User: The target is the uncharacterized protein aq_532 from Aquifex aeolicus.

Target sequence: SDYLLRAESLFSQLKDANAKEETPYLYGKVKGYYEAIKLYAVEYKEDRIKTLFTLMSKNTKKAVRGAYTEREPLTELITFEPRVYFEEYCDGIMDECFYEKHYEKEKFIELVDYFSLKRRVEFLRNHEGKYCAPFDFGMAEALFNAVSLELMQEKPDEKVLIALREKLEPILVMAEEKLRYAMKKELPCYRNRLSEHIGYWKP

Starting antibody Fv, each chain numbered sequentially: VH: QVTLKESGPTLVKPTQTLTLTCTFSGFSLSTFGMGVAWIRQPPGKALEWLAHIYWDDEKDYYPALKNRLTITKDTSKNQVVLTMTNMDPVDTATYYCARIEGYWDASGPFDYWGQGTLVTVSS VL: EIVLTQSPDFQSVTPKEKVTITCRASQSIGTYIHWYQQKPDQYPKLLIKYASESISGVPSRFSGSGSGTDFTLTINSLEAEDAATYYCQQSYSWPYTFGQGTKVEIK

Predicted structure:
């Protein structure tokens, strides 16, 4: 319940700065974190709510500052890097051993198709998603960060992971469709960045 | 028990670069939400925030001074370093480092302060 | 940049009387105001966070109120050790700024 009052304060700051129009990527990211927080509120996972709220607050501050300075930076991307291990299987009849590759938390990684999500978010991030689909990309990135943070938990919550994935997928598809359209039509959001490839400004 | 302590030169000549180190204990910048800020206070005047750095290496600087300031951290040593270039007599002040506790809100207050170190900029 | 203006600049107050210090922000800052006490030759100490939230170890005679642009720090019954300069500080947006200070001394 405390997070609802605190969230109202953050959204008031965003409204005062006209962040939805001035910093749509960061605005989307704040909204994405808020959607993730609401999922955890159903499960009463206070520590996870606090972690996400800190990120929400940080991105709100950057959106407000960006609106007044006309600058909108990319912010955090949180990725889960599972440990890899090998299980040995030996066939006593053939007297030979095989090794089967496994990932830490493999069940949960498969549940959300994590490596695919990671590649898709990274593609948007590296190919002008912030400029061509700012709101959808920002929101997708925040929801992806929430997935990563849940996978980092000692005991990931399957119900939360499914809910996060269900919210993330349509938003990610929308961002991807907007980017694909911009690339195909060579819209200014995409084309202008390509024309800078020799005199690289920033990745 | 949270403590912070500033160290560095107490006398600097105009145009020289000031380097201050904040060494702290009782918390870590590897802890989610934690940050450290630098604040200065000219003699007899109000406090002025200069810069801060968070656990995730996110940094912010006072806009008018950002071209002169660099803040960095060494999490393994529990240290935060402020570098300020082109010092001028108007920069004479007591320099403080302080903790930001940002678990709920990254815009949290400065809840623990160091004792401060007076830096005088004079020929 | 958000300017914080404190009133009064100076107060001389009889022990046990009530002290009121105001802080006005140049724009709405919600409740993102914090209050600090600084005794002579000492570092500042946090008294009140987020306009009205108490700090462990701070005497209950200190309280804060307000939202938006107008904020108040109250000392209900002034003690000798409360002679100090008091600052408000906003964390609504960077650059974070402080008020000019209010000096309180014992009459």
């Amino acid at each position: 319940s405390d997070y609802l009052l605190r969230a109202e304060s953050l959204f008031s700051q965003l409204k005062d700065a006209n962040a939805k129009e001035e910093t749509p990527y960061l605005y989307g990211k704040v909204k994405g974190y808020y959607e993730a927080i609401k999922l955890y509120a159903v499960e009463y996972k206070e520590d996870r709510i606090k972690t996400l709220f800190t990120l929400m607050s940080k991105n709100t501050k950057k959106a407000v500052r960006g609106a007044y300075t006309e600058r909108e930076p990319l912010t955090e991307l949180i990725t889960f890097e599972p440990r890899v291990y090998f299980e040995e299987y030996c066939d006593g009849i053939m007297d030979e051993c095989f090794y089967e590759k496994h990932y830490e938390k493999e069940k949960f990684i498969e549940l959300v198709d994590y490596f695919s999500l990671k590649r898709r978010v990274e593609f948007l991030r590296n190919h002008e998603g912030k400029y061509c689909a700012p709101f959808d990309f920002g929101m997708a990135e925040a929801l992806f960060n929430a997935v990563s943070l849940e996978l980092m938990q000692e005991k990931p919550d399957e119900k939360v992971l499914i809910a996060l994935r269900e919210k993330l997928e349509p938003i990610l598809v929308m961002a991807e469709e907007k980017l694909r359209y911009a690339m195909k039509k060579e819209l200014p959001c995409y084309r202008n960045r390509l024309s800078e490839h020799i005199g690289y400004w920033k990745p | 028990q949270v403590t912070l302590k500033e160290s560095g030169p107490t006398l600097v000549k105009p145009t020289q670069t000031l380097t201050l180190t904040c060494t702290f204990s009782g918390f870590s910048l590897s802890t989610f939400g934690m940050g450290v800020a630098w604040i200065r206070q000219p003699p007899g005047k109000a406090l002025e925030w200069l810069a801060h750095i968070y656990w995730d290496d996110e940094k912010d600087y006072y806009p008018a001074l950002k071209n002169r300031l660099t803040i960095t951290k060494d999490t393994s040593k529990n240290q935060v370093v402020l570098t300020m270039t082109n010092m001028d007599p108007v920069d004479t002040a007591t320099y403080y480092c302080a903790r930001i506790e940002g678990y709920w809100d990254a815009s949290g207050p400065f809840d623990y302060w160091g004792q401060g170190t007076l830096v005088t900029v004079s020929s | 940049e958000i300017v914080l203006t404190q009133s009064p600049d100076f107060q001389s107050v009889t022990p046990k009387e009530k002290v009121t210090i105001t802080c006005r922000a140049s724009q709405s800052i919600g409740t993102y105001i914090h209050w600090y006490q600084q005794k002579p030759d000492q570092y500042p100490k946090l008294l009140i966070k987020y306009a009205s939230e108490s700090i462990s170890g701070v005497p209950s005679r200190f309280s804060g109120s307000g939202s938006g642009t107008d904020f108040t720090l109250t000392i209900n019954s002034l003690e000798a050790e409360d002679a100090a300069t008091y600052y408000c500080q906003q964390s609504y947006s960077w650059p974070y700024t402080f008020g000019q200070g209010t000096k309180v001394e014992i009459k």

Advisor: All structures and binding effects here are computed, not measured.

User: Do heavy-chain I to F at position 100, W to Y at position 104 and A to S at position 106 disrupt association with the target?

Advisor: No, predicted association is equally poor. Neither this CDR-H3 variant nor the start docks in a reliable orientation, so there are no contacts to compare. The start remains the parent sequence.

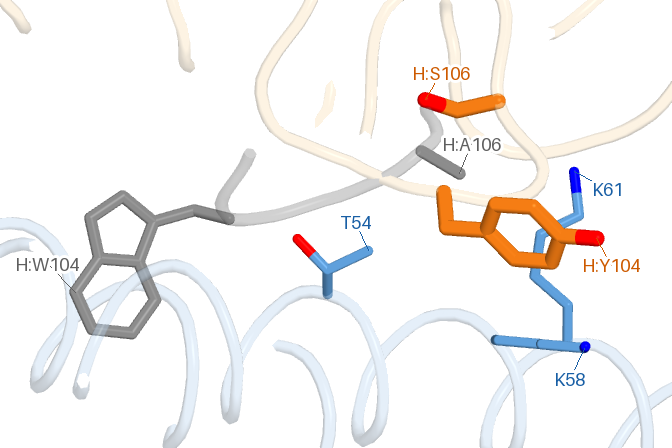
Heavy-chain W to Y at position 104 and A to S at position 106 are overlaid near target T54, K58 and K61, with old side chains gray, new ones orange and the target blue. Throughout, dashed lines are the polar contacts of just the one model drawn; the description keeps to bonds found in a majority of the models.

User: Suppose someone swaps in heavy-chain F to Q at position 32, E to T at position 58, D to W at position 60 and W to E at position 104. Is that an upgrade?

Advisor: No, it is predicted to be a wash. Changing all three heavy-chain loops leaves the antibody's placement uncertain, and nothing is kept.

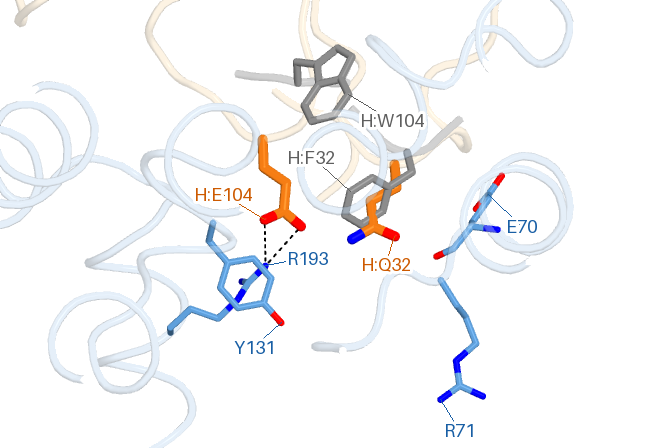
Heavy-chain W to E at position 104 and F to Q at position 32 are overlaid near target E70, R71, Y131 and R193.

User: Is a design with heavy-chain W to Y at position 104, A to S at position 106 and S to Y at position 107 worse at binding than the parent sequence?

Advisor: No, it is modelled as equally poor, again without a dependable binding mode. The parent sequence stands.

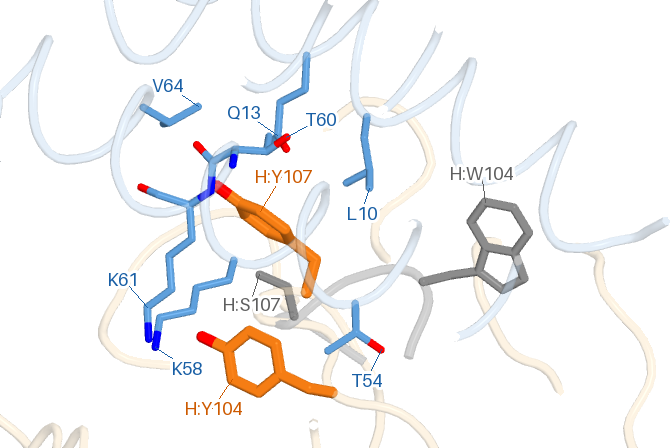
Heavy-chain W to Y at position 104 and S to Y at position 107 are overlaid near target Q13, T54 and K61.

User: Does combining heavy-chain K to E at position 59, W to Y at position 104 and A to S at position 106 outperform the parent sequence?

Advisor: No, they are predicted to perform alike. No trustworthy interface emerges, and the substitutions are set aside.

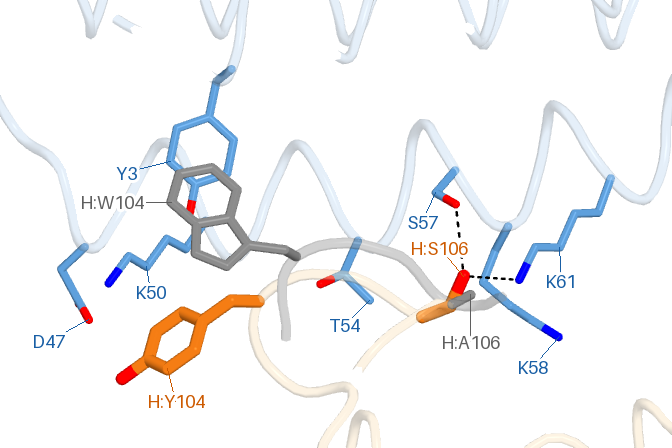
Heavy-chain W to Y at position 104 and A to S at position 106 appear with target Y3, K50, T54 and S57.

User: Do heavy-chain E to T at position 58, plus light-chain Y to N at position 32 and Y to Q at position 92, disrupt association?

Advisor: No, computed association stays just as poor. Where the antibody sits is still unresolved, and the parent sequence is unchanged.

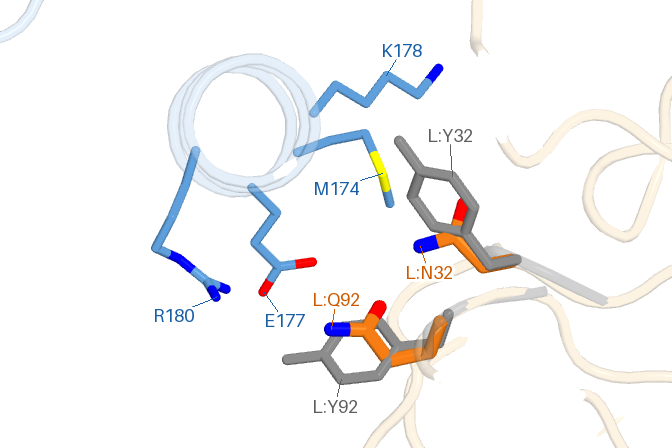
Light-chain Y to Q at position 92 and Y to N at position 32 are overlaid near target M174, E177, K178 and R180.

User: Suppose the heavy chain takes E to D at position 58, K to E at position 59, W to Y at position 104 and A to S at position 106. Is that an upgrade?

Advisor: Yes, a large predicted upgrade, and this becomes the parent sequence. A defined interface now appears. In CDR-H2, D58 forms salt bridges with target K58 and R65 and rests against K62, while neighbouring heavy-chain E59 only grazes R65. In CDR-H3, Y104 lies against target R6, K50 and F53 and hydrogen-bonds to D2, T54 and the Y3 backbone. Heavy-chain S106 hydrogen-bonds to target S57 and the K58 backbone.

Only heavy-chain D58 separates this from the fourth design, so it is decisive in this background. Since glutamate carries the same charge, the shorter side chain probably positions that charge better. Whether it would suffice alone is unknown.

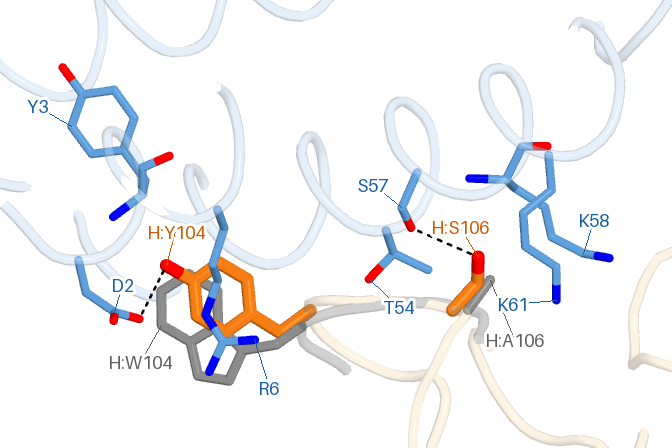
Heavy-chain W to Y at position 104 and A to S at position 106 appear with target D2, R6, T54 and S57.

User: Is the variant with heavy-chain H to D at position 52 and S to M at position 107, plus light-chain T to N at position 31, worse at binding?

Advisor: No, it is predicted to be better, and all three carry forward. Heavy-chain M107 packs against target K61, which serine only brushed, plausibly because methionine can lie along lysine's hydrocarbon stem. Heavy-chain position 52 skims that lysine before and after, and light-chain position 31 has no lasting contact either way.

Elsewhere, heavy-chain D60 gains a salt bridge to target K61, and light-chain Q27 and W94 engage target D16 and R65 respectively, while heavy-chain Y103 loses a hydrogen bond to target T51. No single substitution can take the credit.

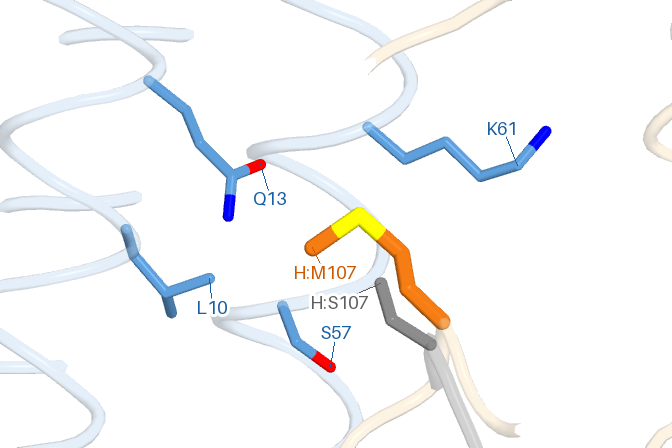
Heavy-chain S to M at position 107 appears with target L10, Q13, S57 and K61.

User: Does heavy-chain M to Q at position 107 outperform the parent sequence?

Advisor: No, their computed binding is about the same, so methionine stays. Glutamine still leans on target K61 and adds a hydrogen bond to Q13, suggesting that reach matters more here than polarity.

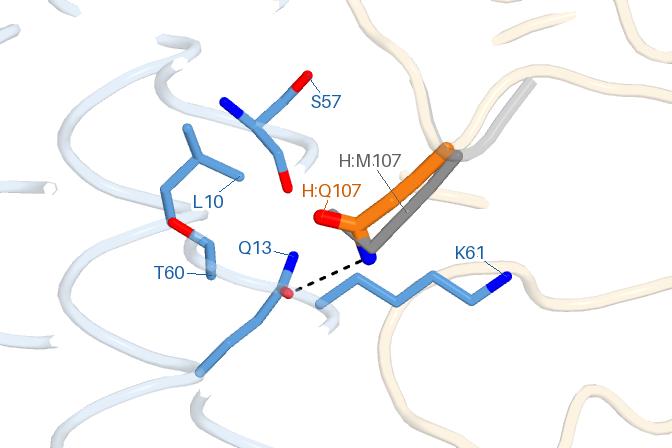
Heavy-chain M to Q at position 107 appears with target Q13, T60 and K61.

User: Does light-chain S to Y at position 93 disrupt association?

Advisor: No, predicted association is essentially unaffected, and the parent sequence stands. This CDR-L3 serine scarcely reaches target V64 and Y68, whereas tyrosine packs against D16, A17 and V64. Losses elsewhere may offset that, including heavy-chain M107 against target K61 and the salt bridge from light-chain E53 to target R6.

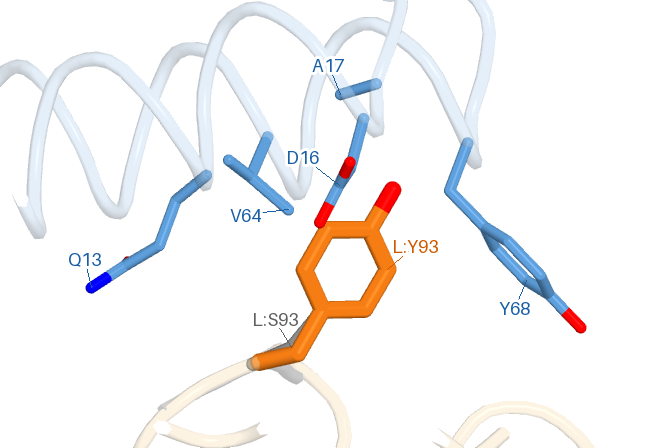
Light-chain S to Y at position 93 appears with target D16, A17, V64 and Y68.

User: Suppose someone swaps in heavy-chain M to S at position 107 and light-chain N to T at position 31. Is that an upgrade?

Advisor: No, it is a large predicted downgrade and is dropped. Heavy-chain S107 gives up the packing on target K61 and merely brushes S57, while light-chain T31 grazes target S9. Some contacts form elsewhere, but heavy-chain Y54 and D60 stop packing on target K58 and R65 respectively. Shortening position 107 is the likelier cause, given that long glutamine is tolerated, though neither reversion is tested alone.

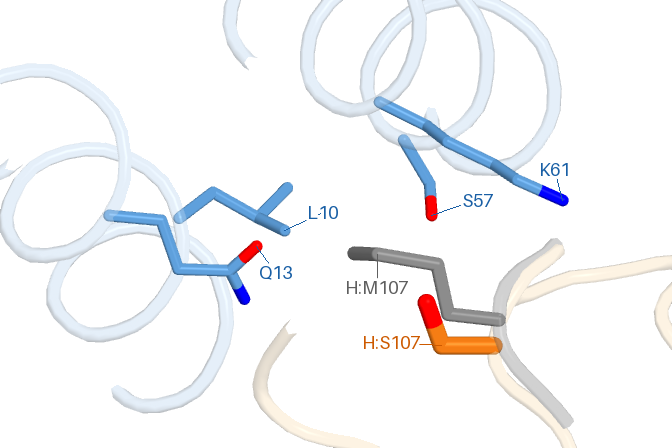
Heavy-chain M to S at position 107 appears with target L10, Q13, S57 and K61.

User: Is the design with heavy-chain G to A at position 102 and M to Q at position 107 worse than the parent sequence?

Advisor: No, it is modelled as roughly equivalent and is not kept. In CDR-H3, alanine only skims target T54, as glycine does. Heavy-chain Q107 trades packing on target K61 for a hydrogen bond to Q13, and nearby gains and losses seem to balance.

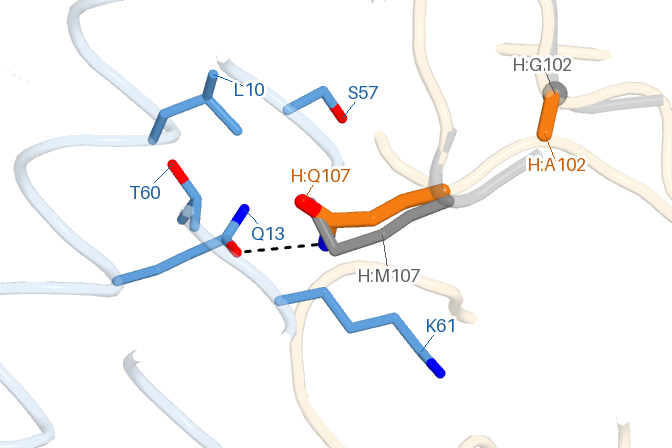
Heavy-chain M to Q at position 107 and G to A at position 102 appear with target Q13, S57 and K61.

User: Does heavy-chain M to V at position 34 outperform the parent sequence?

Advisor: No, it is predicted to underperform slightly, so methionine stays. Neither residue at this CDR-H1 position holds a steady contact with the target, leaving the dip unexplained.

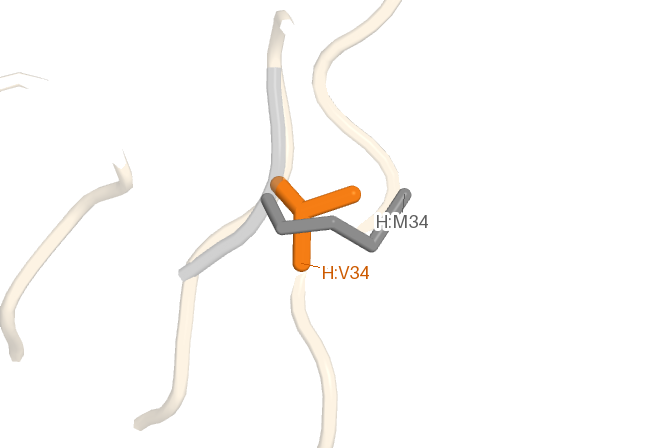
Heavy-chain M to V at position 34 appears with no target residue close enough to draw.

User: Do heavy-chain M to V at position 34 and G to A at position 102, plus light-chain S to Y at position 93, disrupt association?

Advisor: No, association is predicted to improve, making this the parent sequence. Light-chain Y93 again replaces glancing contacts with packing on target D16, A17 and V64. Heavy-chain V34 still has no stable contact, and A102 only skims target T54. Light-chain Q27 loses its hydrogen bond to target D16, and the light-chain Y92 backbone loses one to target Q13.

None of these substitutions brings a gain in the earlier designs, so the benefit appears to depend on combining them. The contacts do not show why.

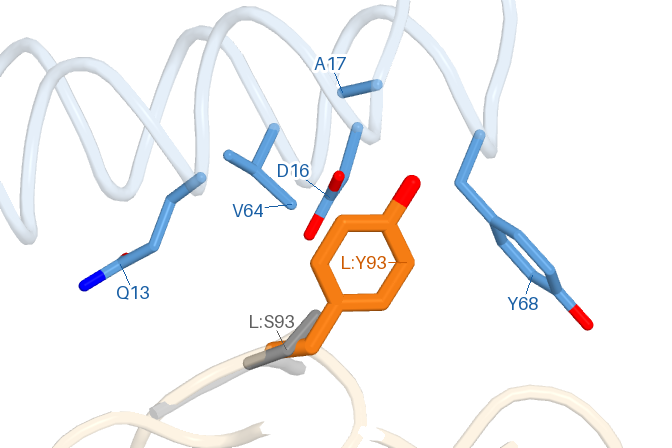
Light-chain S to Y at position 93 appears with target Q13, D16, A17 and V64.

User: Suppose heavy-chain D to Y at position 105 comes with light-chain Y to I at position 93. Is that an upgrade?

Advisor: No, it is a large computed downgrade and is discarded. Heavy-chain position 105 loses its salt bridge to target R6, and the tyrosine lies instead on T54, S57, K58 and K61. Heavy-chain Y54 and W55 lose packing on that stretch, although heavy-chain D58 gains salt bridges. Light-chain I93 keeps target V64 but loses D16 and A17. The new ring may crowd CDR-H2 aside, but either substitution could be responsible.

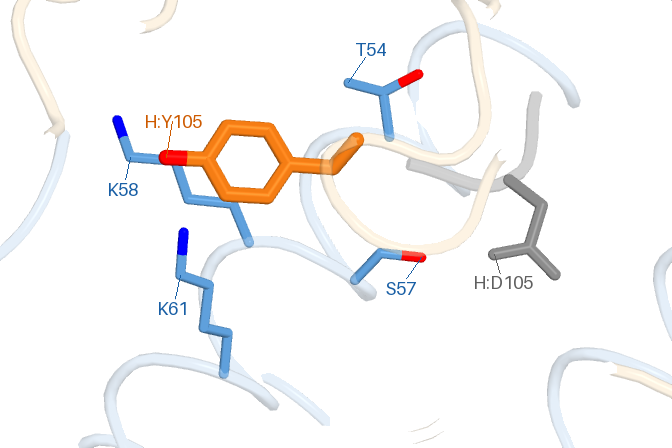
Heavy-chain D to Y at position 105 is overlaid near target T54, S57, K58 and K61.

User: Which design is best overall, and what does this target want?

Advisor: The thirteenth, predicted to bind far better than the start. It carries heavy-chain V34, D52, D58, E59, A102, Y104, S106 and M107, with light-chain N31 and Y93.

Final sequence: VH: QVTLKESGPTLVKPTQTLTLTCTFSGFSLSTFGVGVAWIRQPPGKALEWLADIYWDDDEDYYPALKNRLTITKDTSKNQVVLTMTNMDPVDTATYYCARIEAYYDSMGPFDYWGQGTLVTVSS VL: EIVLTQSPDFQSVTPKEKVTITCRASQSIGNYIHWYQQKPDQYPKLLIKYASESISGVPSRFSGSGSGTDFTLTINSLEAEDAATYYCQQSYYWPYTFGQGTKVEIK

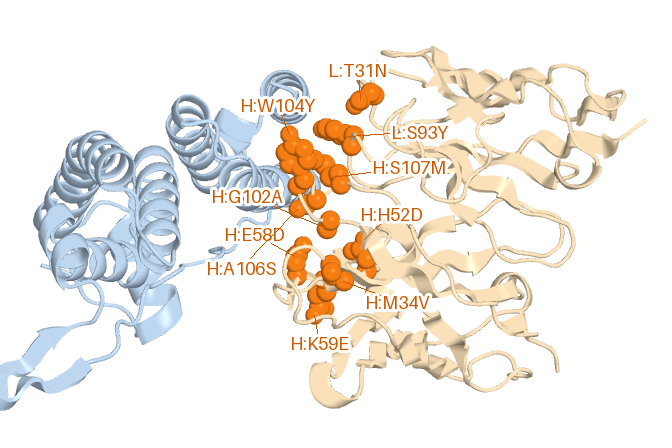
The final complex shows the target in pale blue and the antibody in pale orange, with side chains that differ from the start as orange spheres.

The predictions favor an acidic CDR-H2, with heavy-chain D56, D58 and D60 meeting the target's basic helical patch of K58, K61, K62 and R65, and aromatic heavy-chain Y54 and W55 packing alongside. In CDR-H3, they favor tyrosine at 104 for packing and hydrogen bonds, aspartate at 105 facing target R6, a small hydroxyl at 106 for target S57, and long methionine or glutamine at 107. Light-chain aromatics Y92, Y93 and W94 cover the target around Q13, D16, V64 and Y68, though Y93 accompanies a gain only in combination.

They disfavor glutamate at heavy-chain 58, serine at heavy-chain 107 paired with threonine at light-chain 31, and tyrosine at heavy-chain 105 paired with isoleucine at light-chain 93. An added contact alone does not ensure better predicted binding.